Binder variants against molybdenum cofactor biosynthesis protein B

The target is molybdenum cofactor biosynthesis protein B from Acidobacteriota.

Target sequence: MGEQTINCAIVTISDTRTAADDKSGDALPNLVAASGFVVVERSIVADDRARIAKVLRELCYRDDISLILTTGGTGISPRDVTPEATRDVVGIEIPGIAEAMRRETAGKTRTAMLSRGLAGIANSTLIVNLPGSPNGVVECYGVIEEILRHALNQIAGRADHG

Starting minibinder: MRAVVELEGDYVVVEIRDARGRYAPTVRVDIEDDAPAEVLDNVLRLAAQIIKAAGASEAEAQRALAQIERETRRAIREYEERQRRRRQ

The predicted pose of the binder on its target:
Amino acid sequence: MGEQTINCAIVTISDTRTAADDKSGDALPNLVAASGFVVVERSIVADDRARIAKVLRELCYRDDISLILTTGGTGISPRDVTPEATRDVVGIEIPGIAEAMRRETAGKTRTAMLSRGLAGIANSTLIVNLPGSPNGVVECYGVIEEILRHALNQIAGRADHG
Amino acid sequence: MRAVVELEGDYVVVEIRDARGRYAPTVRVDIEDDAPAEVLDNVLRLAAQIIKAAGASEAEAQRALAQIERETRRAIREYEERQRRRRQ
């Protein structure tokens, strides 16, 4: 009776609008499910700051969603605006999450330092920007997975007895 | 298995319930700035993954996807008509 269901929305931002590539599109939902979370929405959103911010804001106002994971739009290309859209929405940034993702994945490629993804809280919902590549998604989710339930309990004001 | 496809603002939204009435993940695909074929492809690929994950039989999946395709094409046509009126 004490364990809450954690519902997640996955938001894909892509220049090609083909985020449903079978291998890339399956990795994140499967990882989320394996953590014991429930994916309740899968979105594909144009690579536009205002449109991304609008979707994130709408999802944050849903009482049934505690976690939003974005994928794509975190590099240094002029079209990469996911961090800016996320910053428009969150009230509290959690720089340690993004720092850990960059630090723990840097051994595989030096370009991890070019990632501009961030994490933060809006309306009691945690938002985390993940990279757009399948390998990047898997690596970065693996970095943060073990702390997600604890972080979500803290945001909700629930005691973490485990 | 039941699916409802709606045009909501600039999005195609698909809601899917399995045979036991439980909701599968909602599909929401941005329709602005994409070619109609890309929008349809994105909707069908996400819906197919979701329907398969929900445990639908092959026959159920084919029927649901056929319905979703027809209704998505309708939603795209409605969106294009709305955009033409706004430009006039």
């Amino acid at each position: 009776m004490g364990e809450q269901t954690i519902n997640c929305a996955i938001v894909t931002i892509s220049d090609t609008r083909t985020a449903a590539d079978d291998k890339s599109g399956d990795a994140l939902p499967n990882l989320v499910a394996a953590s014991g979370f429930v994916v309740v929405e899968r979105s594909i959103v144009a690579d536009d700051r205002a449109r991304i911010a609008k979707v994130l804001r709408e999802l944050c106002y849903r009482d049934d969603i505690s976690l939003i994971l974005t994928t794509g739009g975190t590099g240094i290309s002029p079209r990469d605006v996911t961090p800016e859209a996320t910053r428009d929405v969150v009230g509290i940034e959690i720089p340690g999450i993004a720092e850990a993702m960059r630090r723990e994945t840097a051994g595989k490629t030096r370009t991890a330092m070019l990632s501009r993804g961030l994490a933060g809280i809006a309306n009691s919902t945690l938002i985390v920007n993940l990279p757009g590549s399948p390998n990047g998604v898997v690596e970065c989710y693996g970095v943060i997975e073990e702390i997600l339930r604890h972080a979500l309990n803290q945001i909700a004001g629930r005691a973490d007895h485990g | 298995m039941r699916a409802v496809v709606e045009l909501e603002g600039d999005y195609v939204v698909v809601e899917i319930r399995d045979a036991r009435g439980r909701y599968a993940p909602t599909v929401r695909v941005d329709i602005e700035d994409d070619a109609p074929a890309e929008v349809l492809d994105n909707v069908l690929r996400l819906a197919a993954q979701i329907i398969k994950a929900a445990g639908a039989s092959e026959a159920e999946a084919q029927r649901a996807l056929a319905q979703i395709e027809r209704e998505t094409r309708r939603a795209i046509r409605e969106y294009e008509e709305r955009q033409r009126r706004r430009r006039q």

Every structure here is a computed model of binder and target, and every outcome is a prediction rather than a measurement.

1. Q: With the starting binder as the baseline, what does P to R at position 25 do? A: Predicted affinity is much higher, and this variant becomes the baseline. The residue, on the binder's third strand, moves its contact from target V39 to V40 as the pose shifts. Binder Q49 gains a hydrogen bond to target D26, while binder Y11 loosens from target V55. Proline fits strands poorly, so its removal may matter more than the new charge.

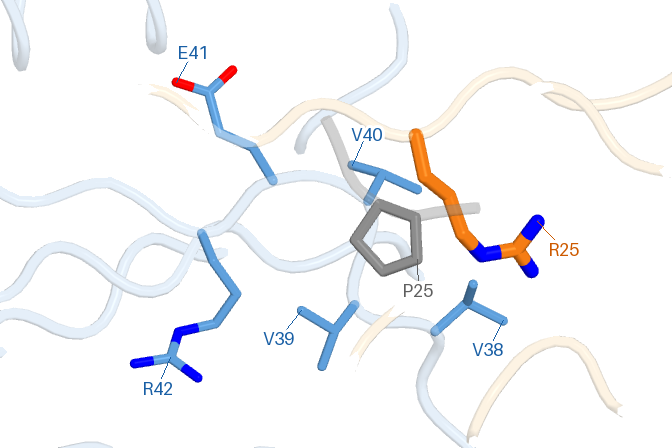
P to R at position 25 beside target V39, V40 and R42, with the old side chain gray, the new one orange and target residues blue. Here and below, any dashes link polar atoms that lie close in one sampled model; the text follows the consensus of the predictions, so the two can differ.

2. Q: What follows from Y to Q at position 11, D to M at position 30 and R to T at position 45? A: The variant is predicted to bind far more weakly. Binder Y11 was only grazing the target, but D30 loses a salt bridge to target R51 and hydrogen bonds to the target backbone at I44 and A46. On the binder's first helix, T45 cannot keep the salt bridge to target D26. The lost charge pairs are plausible causes, though neither is isolated.

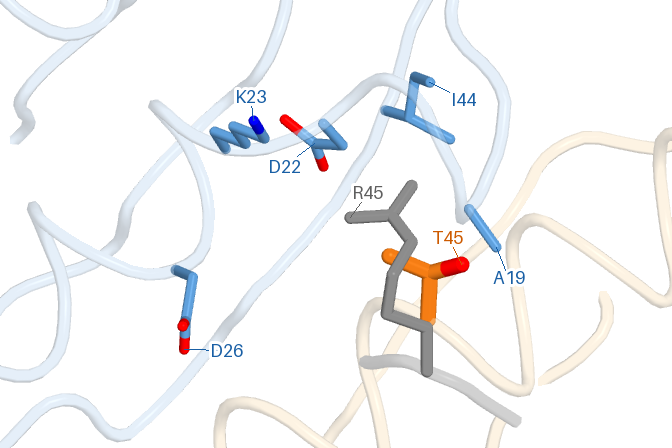
R to T at position 45, near target A19, K23 and D26.

3. Q: How does the binder fare with R to K at position 25, V to N at position 29 and E to F at position 32? A: Predicted affinity decreases sharply, and no reliable binding arrangement emerges. In the baseline, these residues meet target V40, I44 and R51, respectively. Making a hydrophobic contact polar and removing a salt-bridging acid could both contribute.

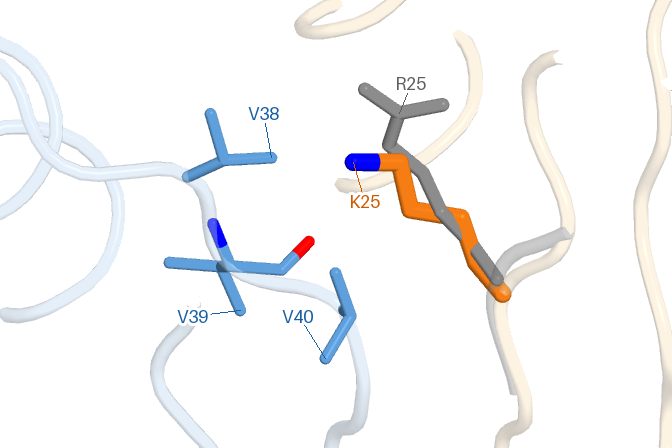
R to K at position 25, laid onto the baseline pose near target V38, V39 and V40.

4. Q: What about R to W at position 25, T to H at position 26 and D to Y at position 30? A: Predicted affinity is lower. Binder W25 and H26 keep their predecessors' contacts. Y30 lies against target A46 and R51, but offers R51 a neutral hydrogen bond in place of a salt bridge. That suggests the charge matters, although the other substitutions may share responsibility.

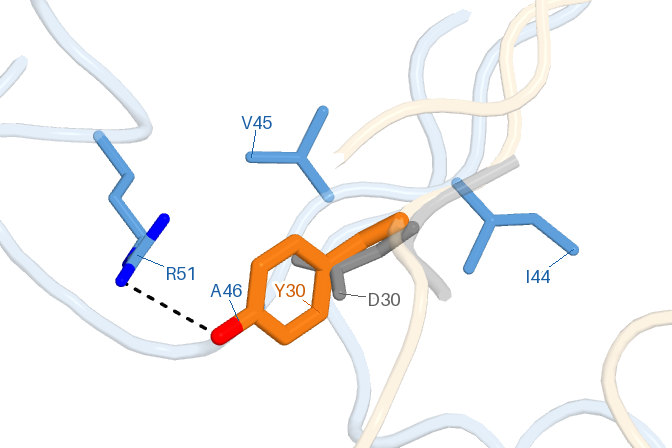
D to Y at position 30, with target I44, A46 and R51.

5. Q: What is the effect of Y to W at position 11, R to L at position 28 and Q to N at position 49? A: Together they are expected to hurt greatly, and the binder's placement becomes uncertain. Leucine cannot reproduce the salt bridge from binder R28 to target E41. The shorter N49 may also fail to reach target D26 and R42, both hydrogen-bond partners of the glutamine.

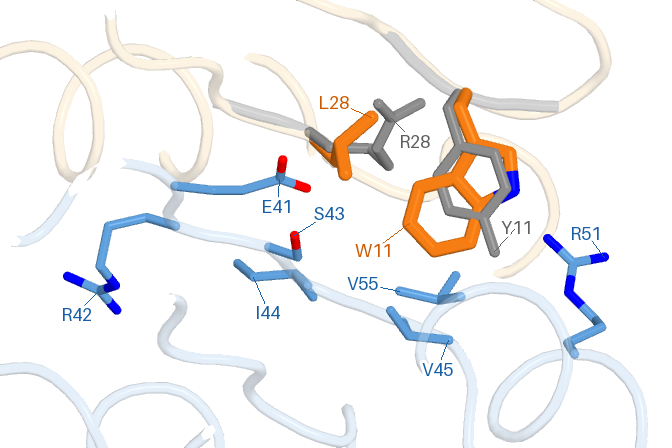
R to L at position 28 and Y to W at position 11, overlaid on the baseline pose near target E41, S43 and V55.

6. Q: How does I to E at position 50, on the first helix, compare with the baseline? A: Predicted affinity is far lower. Isoleucine rests against target R42, and glutamate keeps that contact while adding a salt bridge, so the contacts alone do not explain the drop. Perhaps stripping water from the acid costs more than the pairing returns.

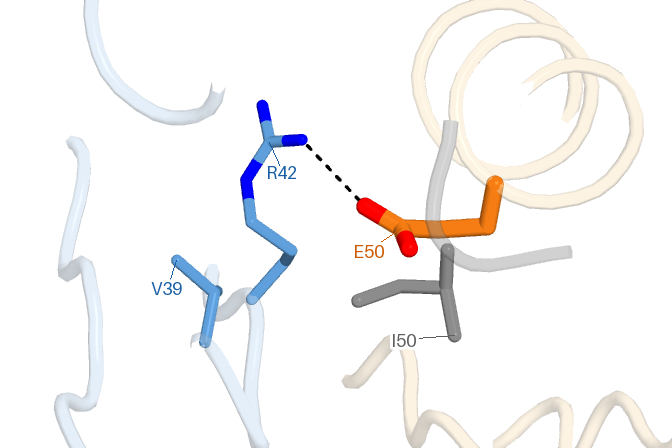
I to E at position 50, beside target V39 and R42.

7. Q: What happens with T to P at position 26? A: The binder is predicted to bind much more weakly, with no dependable pose. Its T26 forms backbone hydrogen bonds with target V40 and R42, helping pair the two proteins strand to strand. Proline has no amide hydrogen to donate and probably disrupts that pairing.

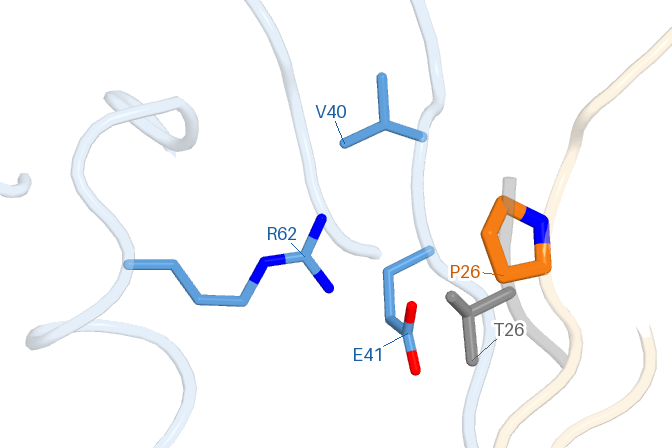
T to P at position 26, with target V40, E41 and R62.

8. Q: Further along that strand, what does R to I at position 28 do? A: Predicted affinity decreases steeply, and the modeled complex is too uncertain to interpret. Binder R28 pairs its backbone with target R42 and I44, touches target S43 and forms a salt bridge with target E41. Isoleucine generally suits strands, but probably lacks the reach and charge this site favors.

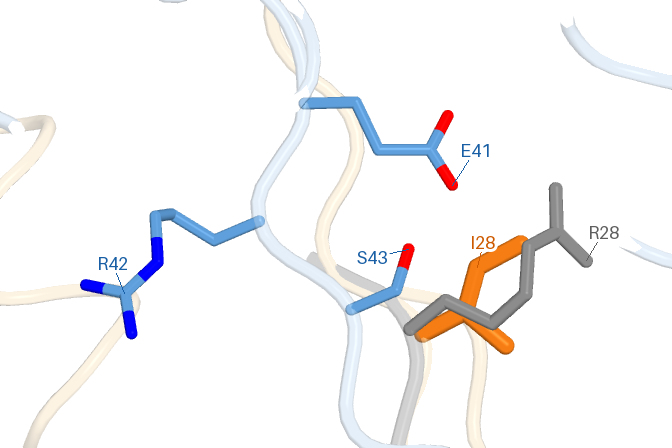
R to I at position 28, superimposed on the baseline pose beside target E41, R42 and S43.

9. Q: And R to L at position 28, by itself? A: This substitution is expected to hurt, though less than isoleucine. Leucine retains the backbone bonds and the contact with target S43 but loses the salt bridge to target E41, while binder V29 slips away from target I44. Both replacements point to a role for the charge; leucine's shape may simply be easier to accommodate.

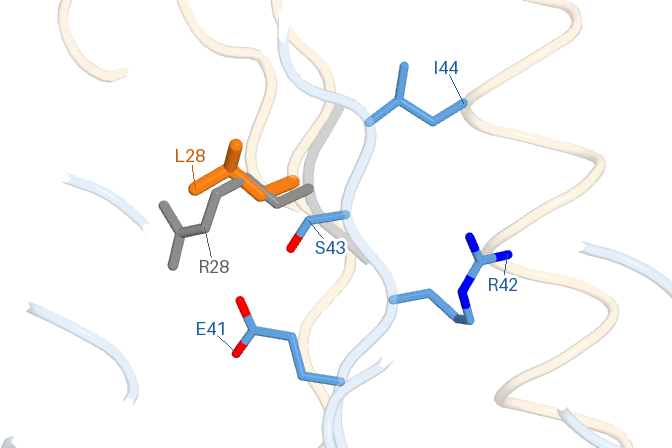
R to L at position 28, alongside target E41 through I44.

10. Q: What comes of Y to R at position 11, R to E at position 25 and L to K at position 46? A: Predicted affinity is much lower, and the model finds no convincing placement. Binder L46 normally nestles against target R42 and I44, so lysine could bring repulsion and a poorly solvated charge. Binder R11 might likewise repel target R51. Neither effect can be separated from the charge reversal at position 25.

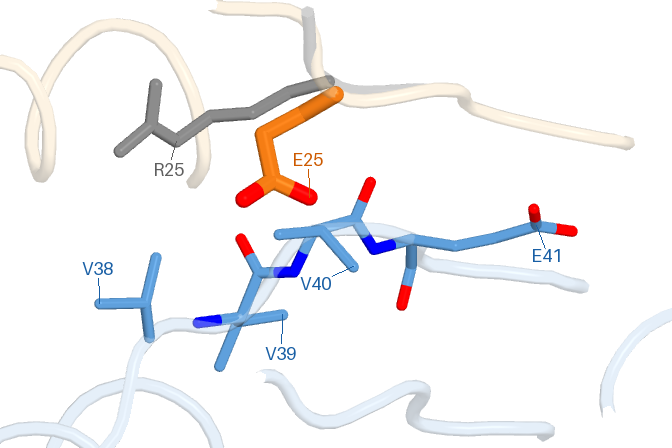
R to E at position 25, laid onto the baseline pose near target V40 and E41.

11. Q: What results from D to V at position 34, D to S at position 41 and A to Q at position 53? A: The variant is predicted to bind more tightly and becomes the baseline. In a binder loop, V34 leans on target R17, where aspartate only brushed target S14 and T16. On the helix, Q53 reaches target P29 and hydrogen-bonds to its backbone, whereas alanine had no lasting contact. Position 41 has none before or after. Binder T26 also gains hydrogen bonds to target E41 and R62. The broader interface may explain the gain, but no single substitution can be credited.

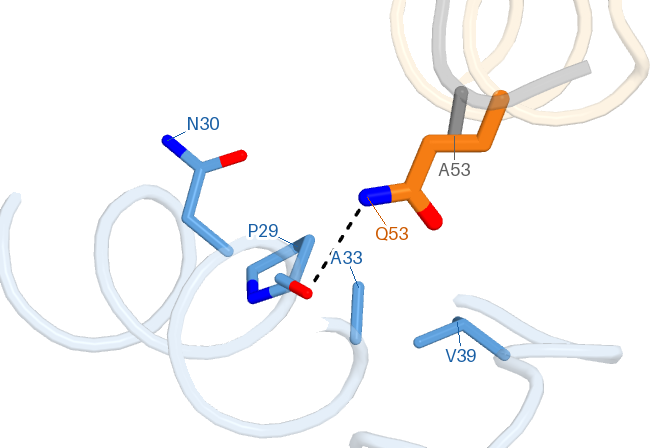
A to Q at position 53, near target P29, N30 and A33.

12. Q: How do E to I at position 32, N to Y at position 42 and R to F at position 45 fare? A: Predicted affinity decreases greatly. Binder Y42 touches more of the target than asparagine did and hydrogen-bonds to target D22. However, binder I32 gives up the salt bridge to target R51, and F45 those to target D22 and D26. Added bulk seems a poor exchange for matched charges here.

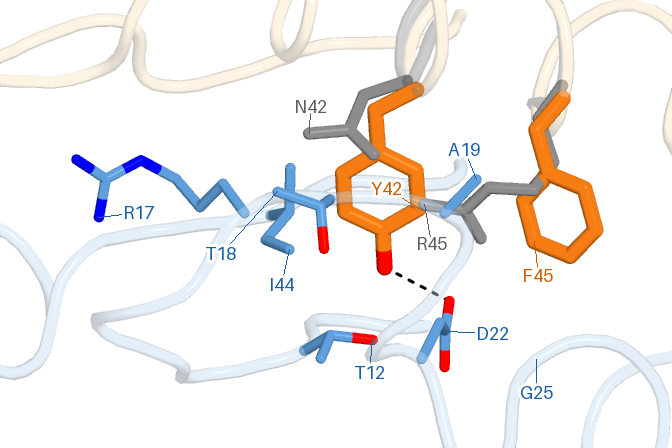
R to F at position 45 and N to Y at position 42, among target R17, A19, D22 and I44.

13. Q: What about R to K at position 2, D to G at position 33 and L to P at position 46? A: The combination is expected to hurt badly. The first two positions have little or no target contact. Binder L46 covers target R42, S43 and I44, while proline touches only R42 and may distort the helix, making it the likeliest cause.

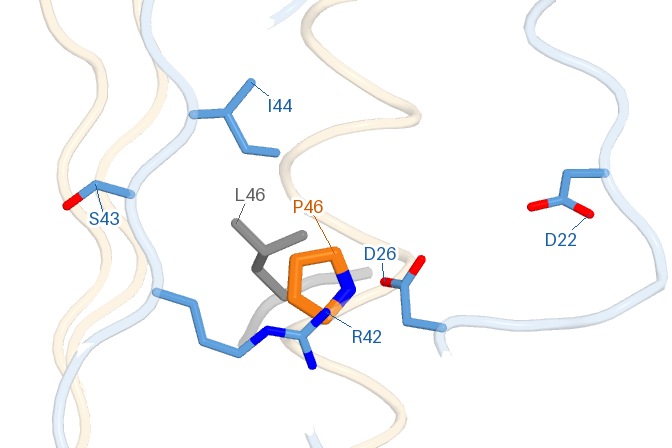
L to P at position 46, facing target R42, S43 and I44.

14. Q: What does Q to L at position 53 do? A: Predicted affinity is about the same, so the baseline keeps glutamine. Leucine loses the hydrogen bond to target P29 but still touches that residue and also reaches target V39. Hydrophobic contact may compensate for the missing bond.

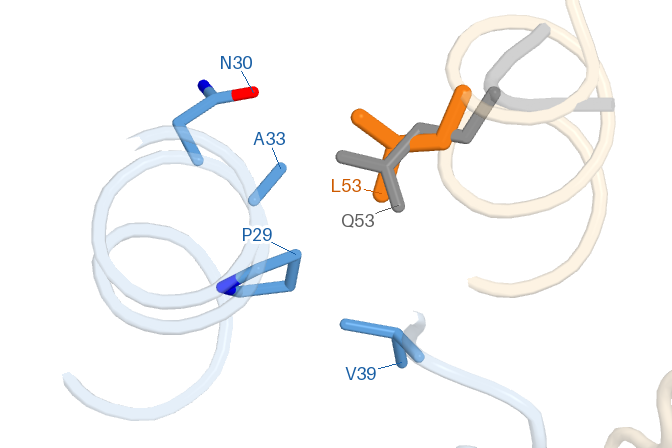
Q to L at position 53, near target P29 and V39.

15. Q: How does V to R at position 29 compare? A: It is predicted to bind far more weakly. Arginine presses against target I44, which valine only skims, but binder T26 loses its hydrogen bonds to target E41 and R62, and binder D30 its packing against target R17. Those losses also occur in the neutral variant 14, so they cannot alone explain the result. A long, charged side chain may fit poorly beside the hydrophobic target I44.

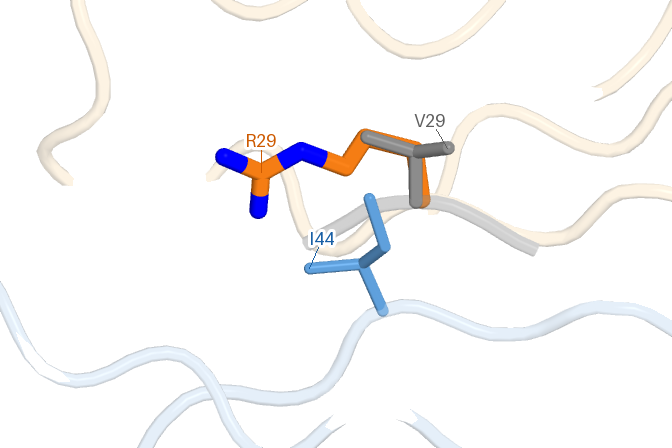
V to R at position 29, beside target I44.

The best design overall is variant 11, with much higher predicted affinity than the start. It carries P to R at position 25, D to V at position 34, D to S at position 41 and A to Q at position 53.

Final sequence: MRAVVELEGDYVVVEIRDARGRYARTVRVDIEDVAPAEVLSNVLRLAAQIIKQAGASEAEAQRALAQIERETRRAIREYEERQRRRRQ

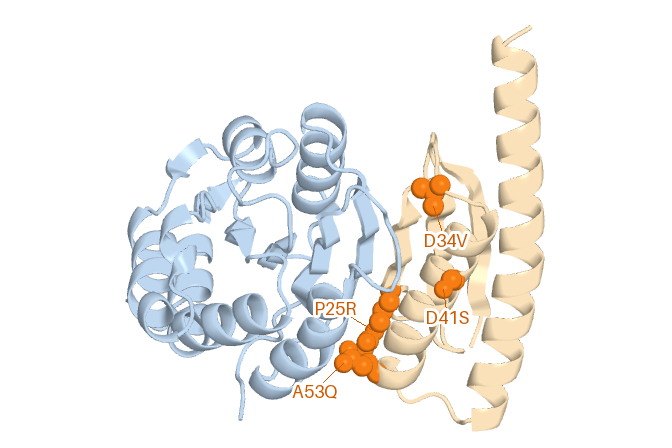
The final complex, with the target pale blue, the binder pale orange and side chains that differ from the start as orange spheres.

The predictions favor a binder strand whose positions 26, 28 and 30 pair with the target backbone from V40 to I44. Around it they favor complementary charges: arginine at binder position 28 for target E41 and E58, and, on the evidence of combined substitutions, acids at 30 and 32 for target R51 and arginine at 45 for target D22 and D26.

On the binder helix, they favor hydrophobic side chains at 46 and 50 over target R42 and its neighbors, with glutamine at 49 supplying hydrogen bonds. Position 53 accepts glutamine or leucine. The changes to avoid are proline in the contacting strand or helix, added charge at hydrophobic positions such as 29 and 50, and trading salt bridges for bulk.